Researcher: The target is an archaeal dCTP deaminase: MALLSDGDIRRSLAKGELRIEPFDEKNLTPNGYDVTIEEILIPSSNTRTTQGIARIPPATRFAVSTRESVGLGPHIAGQLWLRTTWARRGVLAAFGMIDAGFSGTLTFGALNAGSDVLELPVGERFAQIVFLSLESPSSETYEKRSGTYQGQRGVTLERP

The starting minibinder is: GADFVIQYNGIKLYFEDASEEEVREAIRKFAKDNGFTPAQEKAALFLALFQYEDDKFNISVSQ

Backbone model:
């Protein structure tokens, strides 16, 4: 399994093996792509912020959805890294794998584990996706597995 | 078991094929080690257990 460089990402986009829409050159890093905050939800107050700055109290869970829609081919999986900016401000994030074959926007669960109100602007970059090439194509892609398996769980993070 | 990572203040807590009890225990220890208040610990546990139950939580399908 190999980590894709910026050149590998560009080649995968050109071949249609990876999709990132919209694609912004400034978000491409040497070994990943930084995704942009589109919407911020605070479930406890049902507060949705789609422009401007969310103010998130201490010990408060929130969700971030991305501006970018991503599509991963059967040979590509993804992992996520919280940007240092938010990590240093006390954000605790929980990230799973982005399965091969996934198509759509991403939603991240997080917590303000700091002692101050967190100011989180819509339009800022939140997390970096790193892309991993699989040794062989996934035998069951995300779409096939999700369509077959009906055990979707209830969501504590709200849809937009 | 579930596969995910909790990231906080440059610290990464990896769960690889983790059971629910392993998640609960790890979060309790993590909260103690980082001086979390009861409110912070409760919120962190809720987030981790939600991610445990749906390791696709940070992924949404927009169609």
């Amino acid at each position: 399994m190999a980590l894709l460089s910026d050149g590998d990402i560009r080649r995968s986009l050109a071949k249609g093996e990876l999709r990132i829409e919209p694609f912004d050159e400034k978000n491409l890093t040497p070994n990943g792509y930084d995704v942009t905050i589109e919407e911020i939800l605070i479930p406890s107050s049902n507060t949705r912020t789609t422009q401007g700055i969310a103010r998130i109290p201490p010990a408060t869970r929130f969700a971030v959805s991305t501006r970018e829609s991503v599509g991963l081919g059967p040979h590509i999986a993804g992992q996520l890294w919280l940007r240092t900016t938010w990590a240093r401000r006390g954000v605790l994030a929980a990230f799973g794998m982005i399965d091969a074959g996934f198509s759509g926007t991403l939603t991240f669960g997080a917590l303000n584990a700091g002692s101050d109100v967190l100011e989180l602007p819509v339009g800022e970059r939140f997390a970096q996706i790193v892309f991993l090439s699989l040794e062989s194509p996934s035998s069951e892609t995300y779409e096939k597995r999700s369509g077959t398996y009906q055990g979707q769980r209830g969501v504590t993070l709200e849809r937009p | 078991g579930a596969d995910f990572v909790i990231q906080y203040n440059g610290i990464k807590l990896y769960f690889e094929d983790a059971s629910e009890e392993e998640v609960r225990e790890a979060i309790r220890k993590f909260a103690k080690d980082n001086g979390f208040t009861p409110a912070q610990e409760k919120a962190a546990l809720f987030l981790a257990l939600f991610q445990y139950e749906d390791d696709k939580f940070n992924i949404s399908v927009s169609q």

Modeller: All structures and effects on binding here are computed predictions, not measurements.

Researcher: Round one is Lys56→Phe. The binder's lysine forms a salt bridge with target Asp99 and lies near target Arg145. What happens?

Modeller: The edit is predicted to weaken binding greatly, and the start remains the running best. The variant cannot be placed reliably; a bulky, nonpolar ring may suit this charged spot poorly.

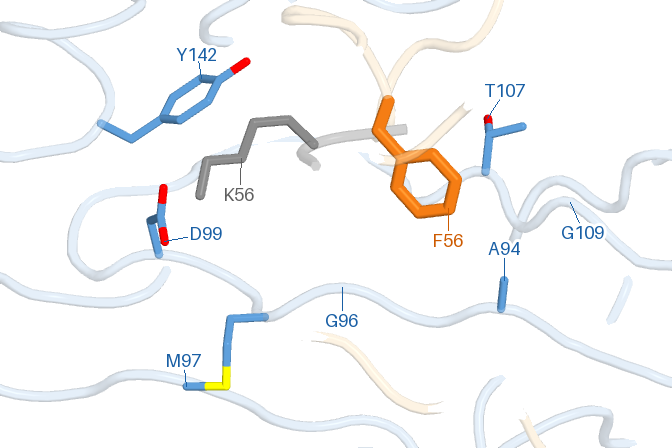
Lys56→Phe near target Asp99 and Met97, with the old side chain gray, the new one orange and target residues blue. In every panel, a dashed line is a polar contact in that particular model; the text goes by what most predictions agree on, which may be fewer bonds.

Researcher: What about Glu16→Lys, on the binder's second strand, where the glutamate has no stable target partner?

Modeller: It scores level with the running best and is dropped. The lysine finds no partner either, which probably explains why.

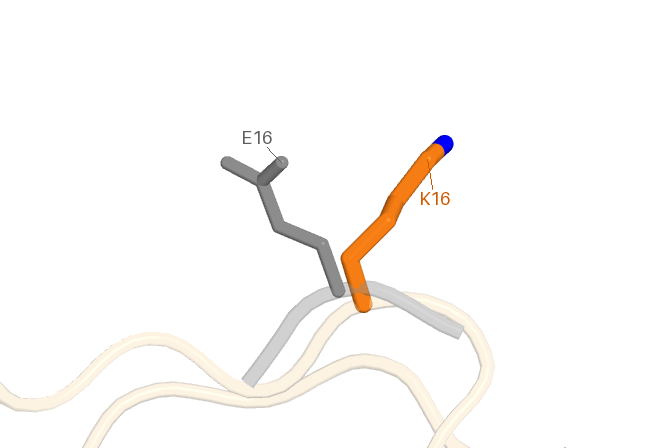
Glu16→Lys, with no target residue close enough to draw.

Researcher: Asn58→Ser changes a second-helix residue that grazes target Leu106 and Thr107. Does it matter?

Modeller: Predicted binding is about the same, so Asn58 stays. In a shifted pose, the serine grazes target Ser146, binder Asp54 meets target Tyr149, and binder Lys56 loses its salt bridge, which therefore seems dispensable.

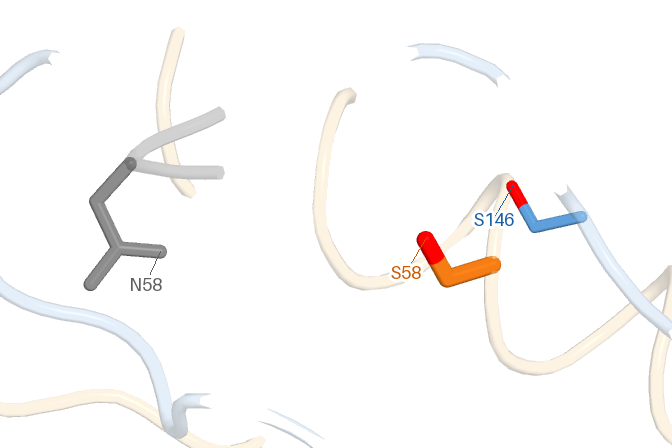
Asn58→Ser near target Ser146, with the old binder laid onto the new pose.

Researcher: Next is Ile6→Leu + Tyr8→Asn + Ile59→Arg. On the first strand, Ile6 touches target Leu92 and Ala94, and Tyr8 touches target Gly90, Leu92 and Ala113. Ile59 rests on target Phe102 and Leu106.

Modeller: This scores far below the running best, with no dependable pose. Polar replacements at two hydrophobic contacts may be responsible, but the edits cannot be separated.

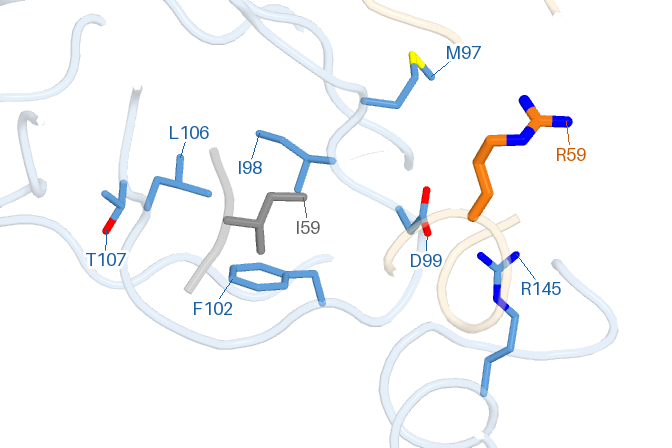
Ile59→Arg near target Phe102 and Leu106, with the variant laid onto the earlier pose.

Researcher: And Phe46→Asp, where the second helix lays a ring against target Arg61?

Modeller: That is computed to be favorable and becomes the running best. The aspartate only brushes Arg61. The pose shifts, parting binder Gln7 from target Trp81 and binder Lys56 from target Asp99. A negative charge may suit the arginine's surroundings, though no salt bridge appears.

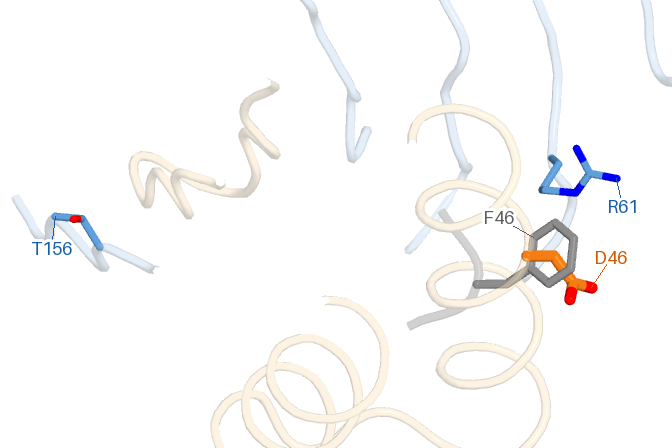
Phe46→Asp beside target Arg61 and Thr156.

Researcher: How does Phe4→Ile + Lys12→Tyr + Ser60→Trp fare? On the strands, Phe4 skims target Phe95 and Gly96, and Lys12 lies against target Trp81. Ser60, in a loop, now has no lasting contact.

Modeller: It is predicted to weaken binding sharply and is set aside. No trustworthy pose emerges, so the cause is unclear.

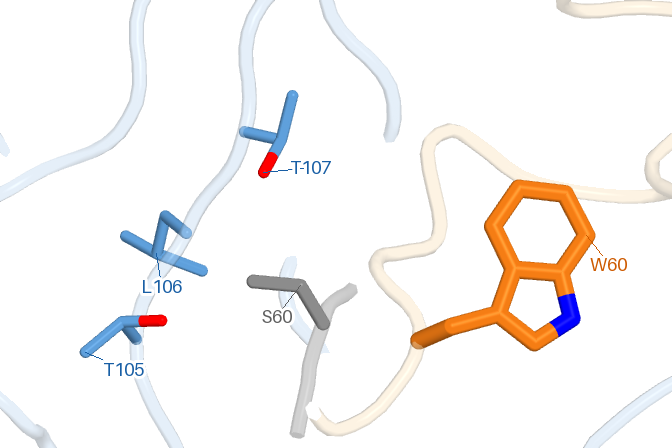
Ser60→Trp near target Thr105, Leu106 and Thr107, with the variant laid onto the earlier pose.

Researcher: Asp17→His alters a second-strand residue with no steady hold on the target. Any effect?

Modeller: Essentially none is computed, and the running best stands. The pose moves, but the histidine is also unengaged, so its chemistry probably matters little here.

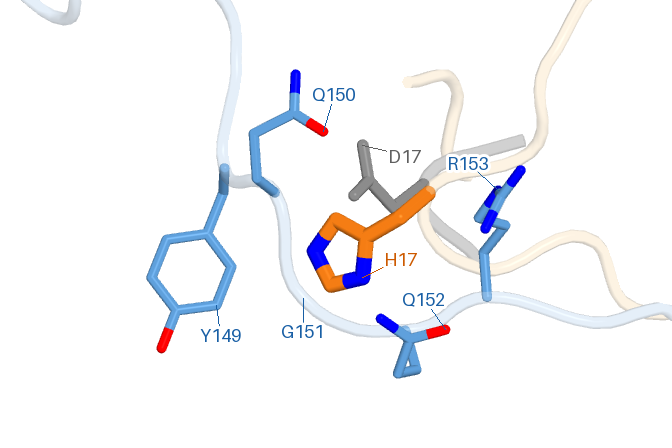
Asp17→His with the target stretch from Tyr149 to Arg153.

Researcher: What of Asp17→Asn + Phe57→Lys? Neither Asp17 nor Phe57, on the second helix, touches the target consistently now.

Modeller: The pair scores above the running best and is carried forward. The binder shifts, Asn17 stays free, and Lys57 just reaches target Arg159. These contacts don't explain the gain.

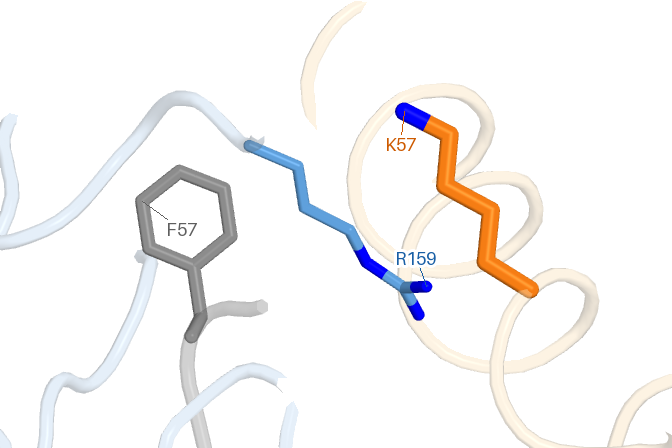
Phe57→Lys near target Arg159, with the old binder laid onto the new pose.

Researcher: Consider Gln7→Lys + Leu47→Ile + Ile59→Val. Gln7 hydrogen-bonds to the backbone of target Leu80 and Leu82, pairs backbones with target Ala93 and touches target Phe95. Leu47 nestles against target Arg61, Ala94, Gly109 and Ala110, while Ile59's backbone bonds to target Arg145.

Modeller: The set is computed to be very unfavorable, with no reliable placement. Lost glutamine hydrogen bonds or beta-branching at helical position 47 could each contribute.

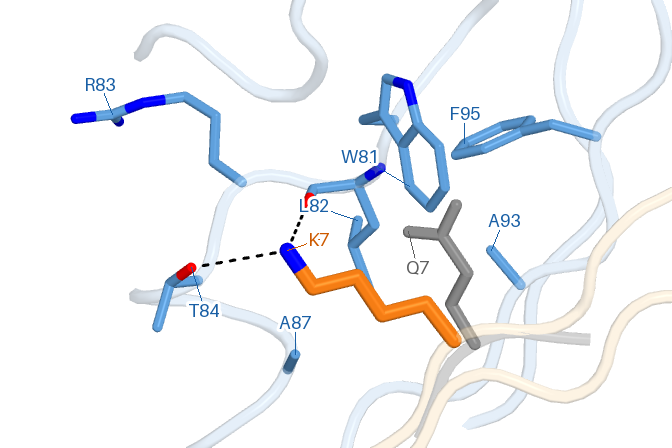
Gln7→Lys among target Trp81, Leu82, Ala93 and Phe95.

Researcher: And Phe4→Pro + Gln51→Thr? Phe4 still skims target Phe95 and Gly96, and Gln51, on the second helix, sits against target Ala94.

Modeller: The variant scores far below the running best, and its pose is uncertain. Proline may distort the first strand, or threonine may fall short of Ala94.

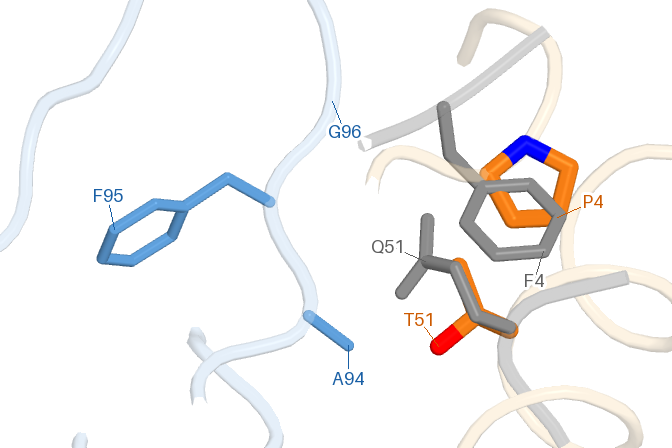
Phe4→Pro + Gln51→Thr around target Ala94, Phe95 and Gly96.

Researcher: What does Gln7→Phe do alone, given the glutamine's hydrogen bonds to target Leu80 and Leu82?

Modeller: It is predicted to weaken binding greatly, so Gln7 stays. In a shifted pose, the ring contacts target Leu80, Trp81, Leu82 and Phe95, and the backbone pairing with target Ala93 survives. The side-chain hydrogen bonds are gone, and added packing apparently cannot replace them.

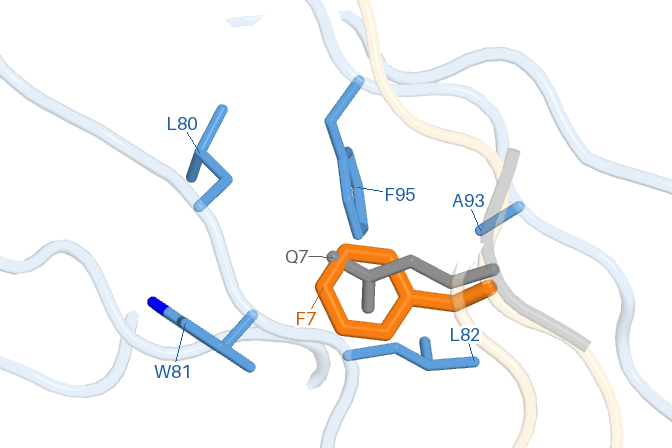
Gln7→Phe among target Leu80, Trp81, Leu82 and Phe95.

Researcher: Glu16→Lys returns on the present running best, where the glutamate still lacks a partner. What follows?

Modeller: The two score about equally, and the edit is not kept. Again the lysine makes no lasting contact.

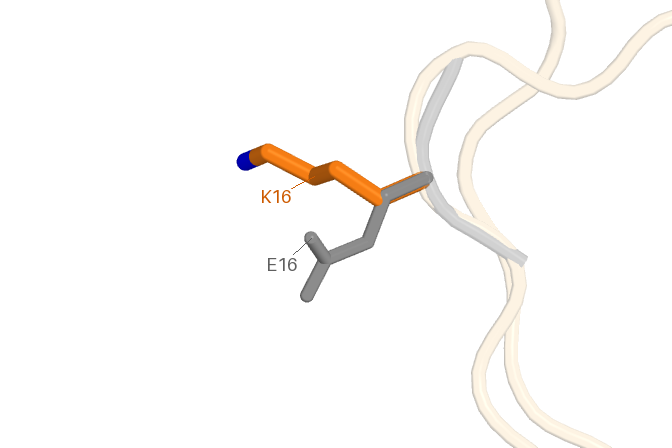
Glu16→Lys, with no target residue within drawing range.

Researcher: Now take Glu16→Lys + Asn17→Asp + Asp54→Lys. The first two positions are unengaged, while Asp54, on the second helix, touches and hydrogen-bonds to target Tyr149.

Modeller: Together they are predicted to strengthen binding, giving a new running best. The pose shifts: Lys16 lies along target Arg153 and pairs backbones with target Gly154, Asp17 forms a salt bridge and a backbone hydrogen bond with Arg153, and Lys54 bonds to the backbone of target Thr107. Engaging that Arg153 loop plausibly helps, but no single edit earns the credit; Lys16 beside Asp17 makes no difference in round two.

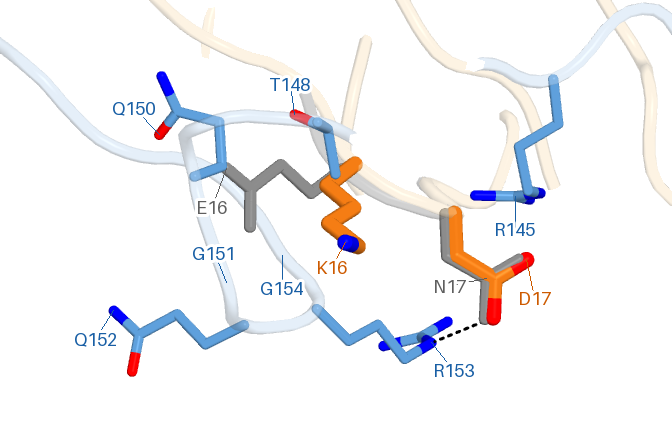
Glu16→Lys + Asn17→Asp near target Arg153 and Gly154, with the old binder laid onto the new pose.

Researcher: How about Gly10→Tyr + Lys16→Asn? Gly10, in a loop, grazes target Arg159 and Pro160, and Lys16 holds target Arg153 and Gly154.

Modeller: That is computed to be strongly unfavorable, leaving no convincing pose. The turn may need glycine's flexibility, or asparagine may be too short to lie along Arg153.

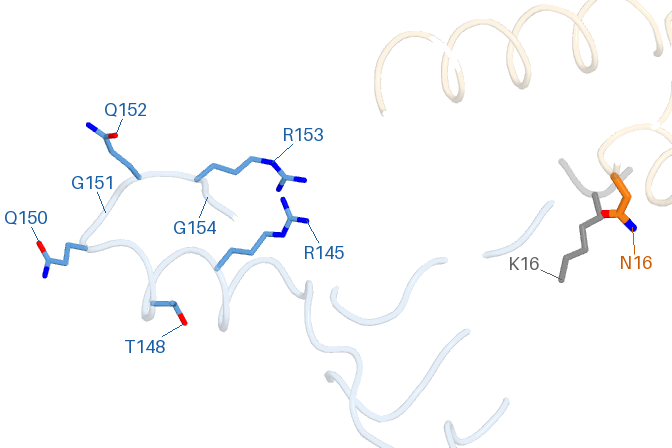
Lys16→Asn near target Arg153 and Gly154.

Researcher: Asp55→Ser changes a second-helix residue in faint contact with target Gly96. What is the result?

Modeller: It scores above the running best and is kept. The serine touches Gly96 just as faintly, so the contacts offer no explanation.

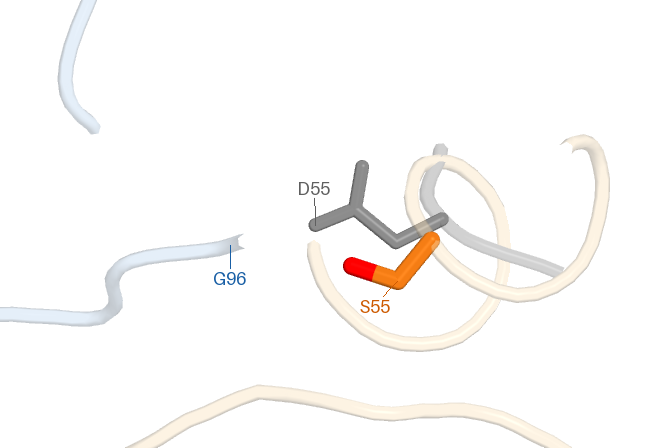
Asp55→Ser beside target Gly96.

Researcher: And Val5→Tyr + Tyr8→Ile + Lys16→Ser? Val5 touches and pairs backbones with target Phe95, Tyr8 covers target Gly90, Leu92 and Ala113, and Lys16 meets target Tyr149, Arg153 and Gly154.

Modeller: Binding is predicted to weaken severely, and the edits are dropped. The binder cannot be placed with confidence, perhaps because three strand contacts change shape at once.

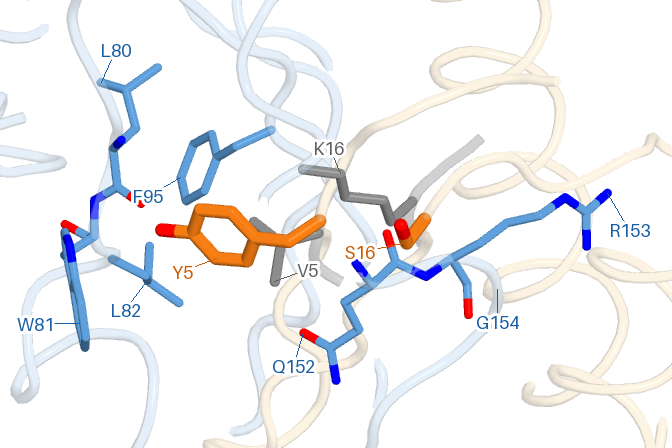
Val5→Tyr + Lys16→Ser near target Phe95 and Arg153, with the variant laid onto the earlier pose.

Researcher: Which design ranks highest overall?

Modeller: The one carrying Glu16→Lys + Phe46→Asp + Asp54→Lys + Asp55→Ser + Phe57→Lys, which scores far above the start and has a confidently predicted interface: GADFVIQYNGIKLYFKDASEEEVREAIRKFAKDNGFTPAQEKAALDLALFQYEKSKKNISVSQ

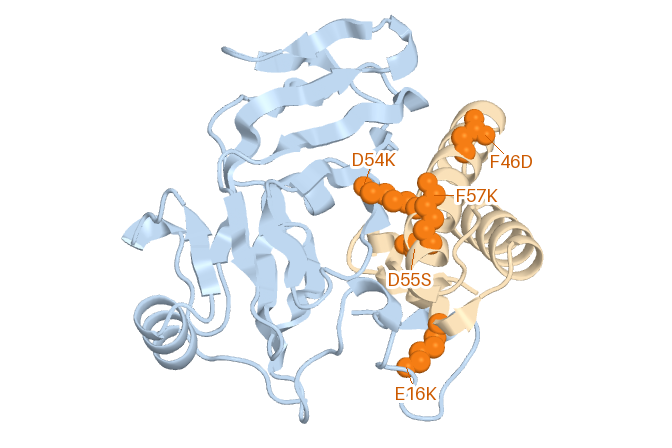
The whole complex, with the target pale blue, the binder pale orange and side chains that differ from the start as orange spheres.

Researcher: What does this target want from a binder?

Modeller: The predictions favor two strands that pair with the target's backbone. On the first, Val5 and Gln7 pair with target Phe95 and Ala93, while Ile6 and Tyr8 give hydrophobic cover to target Leu92. Position 7 has the clearest preference: a glutamine that hydrogen-bonds to the backbone of target Leu80 and Leu82. On the second, Lys12, Tyr14 and Lys16 pair with target Glu158, Thr156 and Gly154, and an acidic residue at 17 meets target Arg153.

On the second helix, they favor a design with nonpolar Ala43 and Leu47 against the target's strands, aspartate over phenylalanine at 46, and serine over aspartate at 55. Lysines at 54 and 57 are supported only in combination with other edits.

Phenylalanine at binder position 7 or 56 is disfavored. So are combined edits that disturb the strands' contacts or the turn between them, although the blame within each set remains unresolved.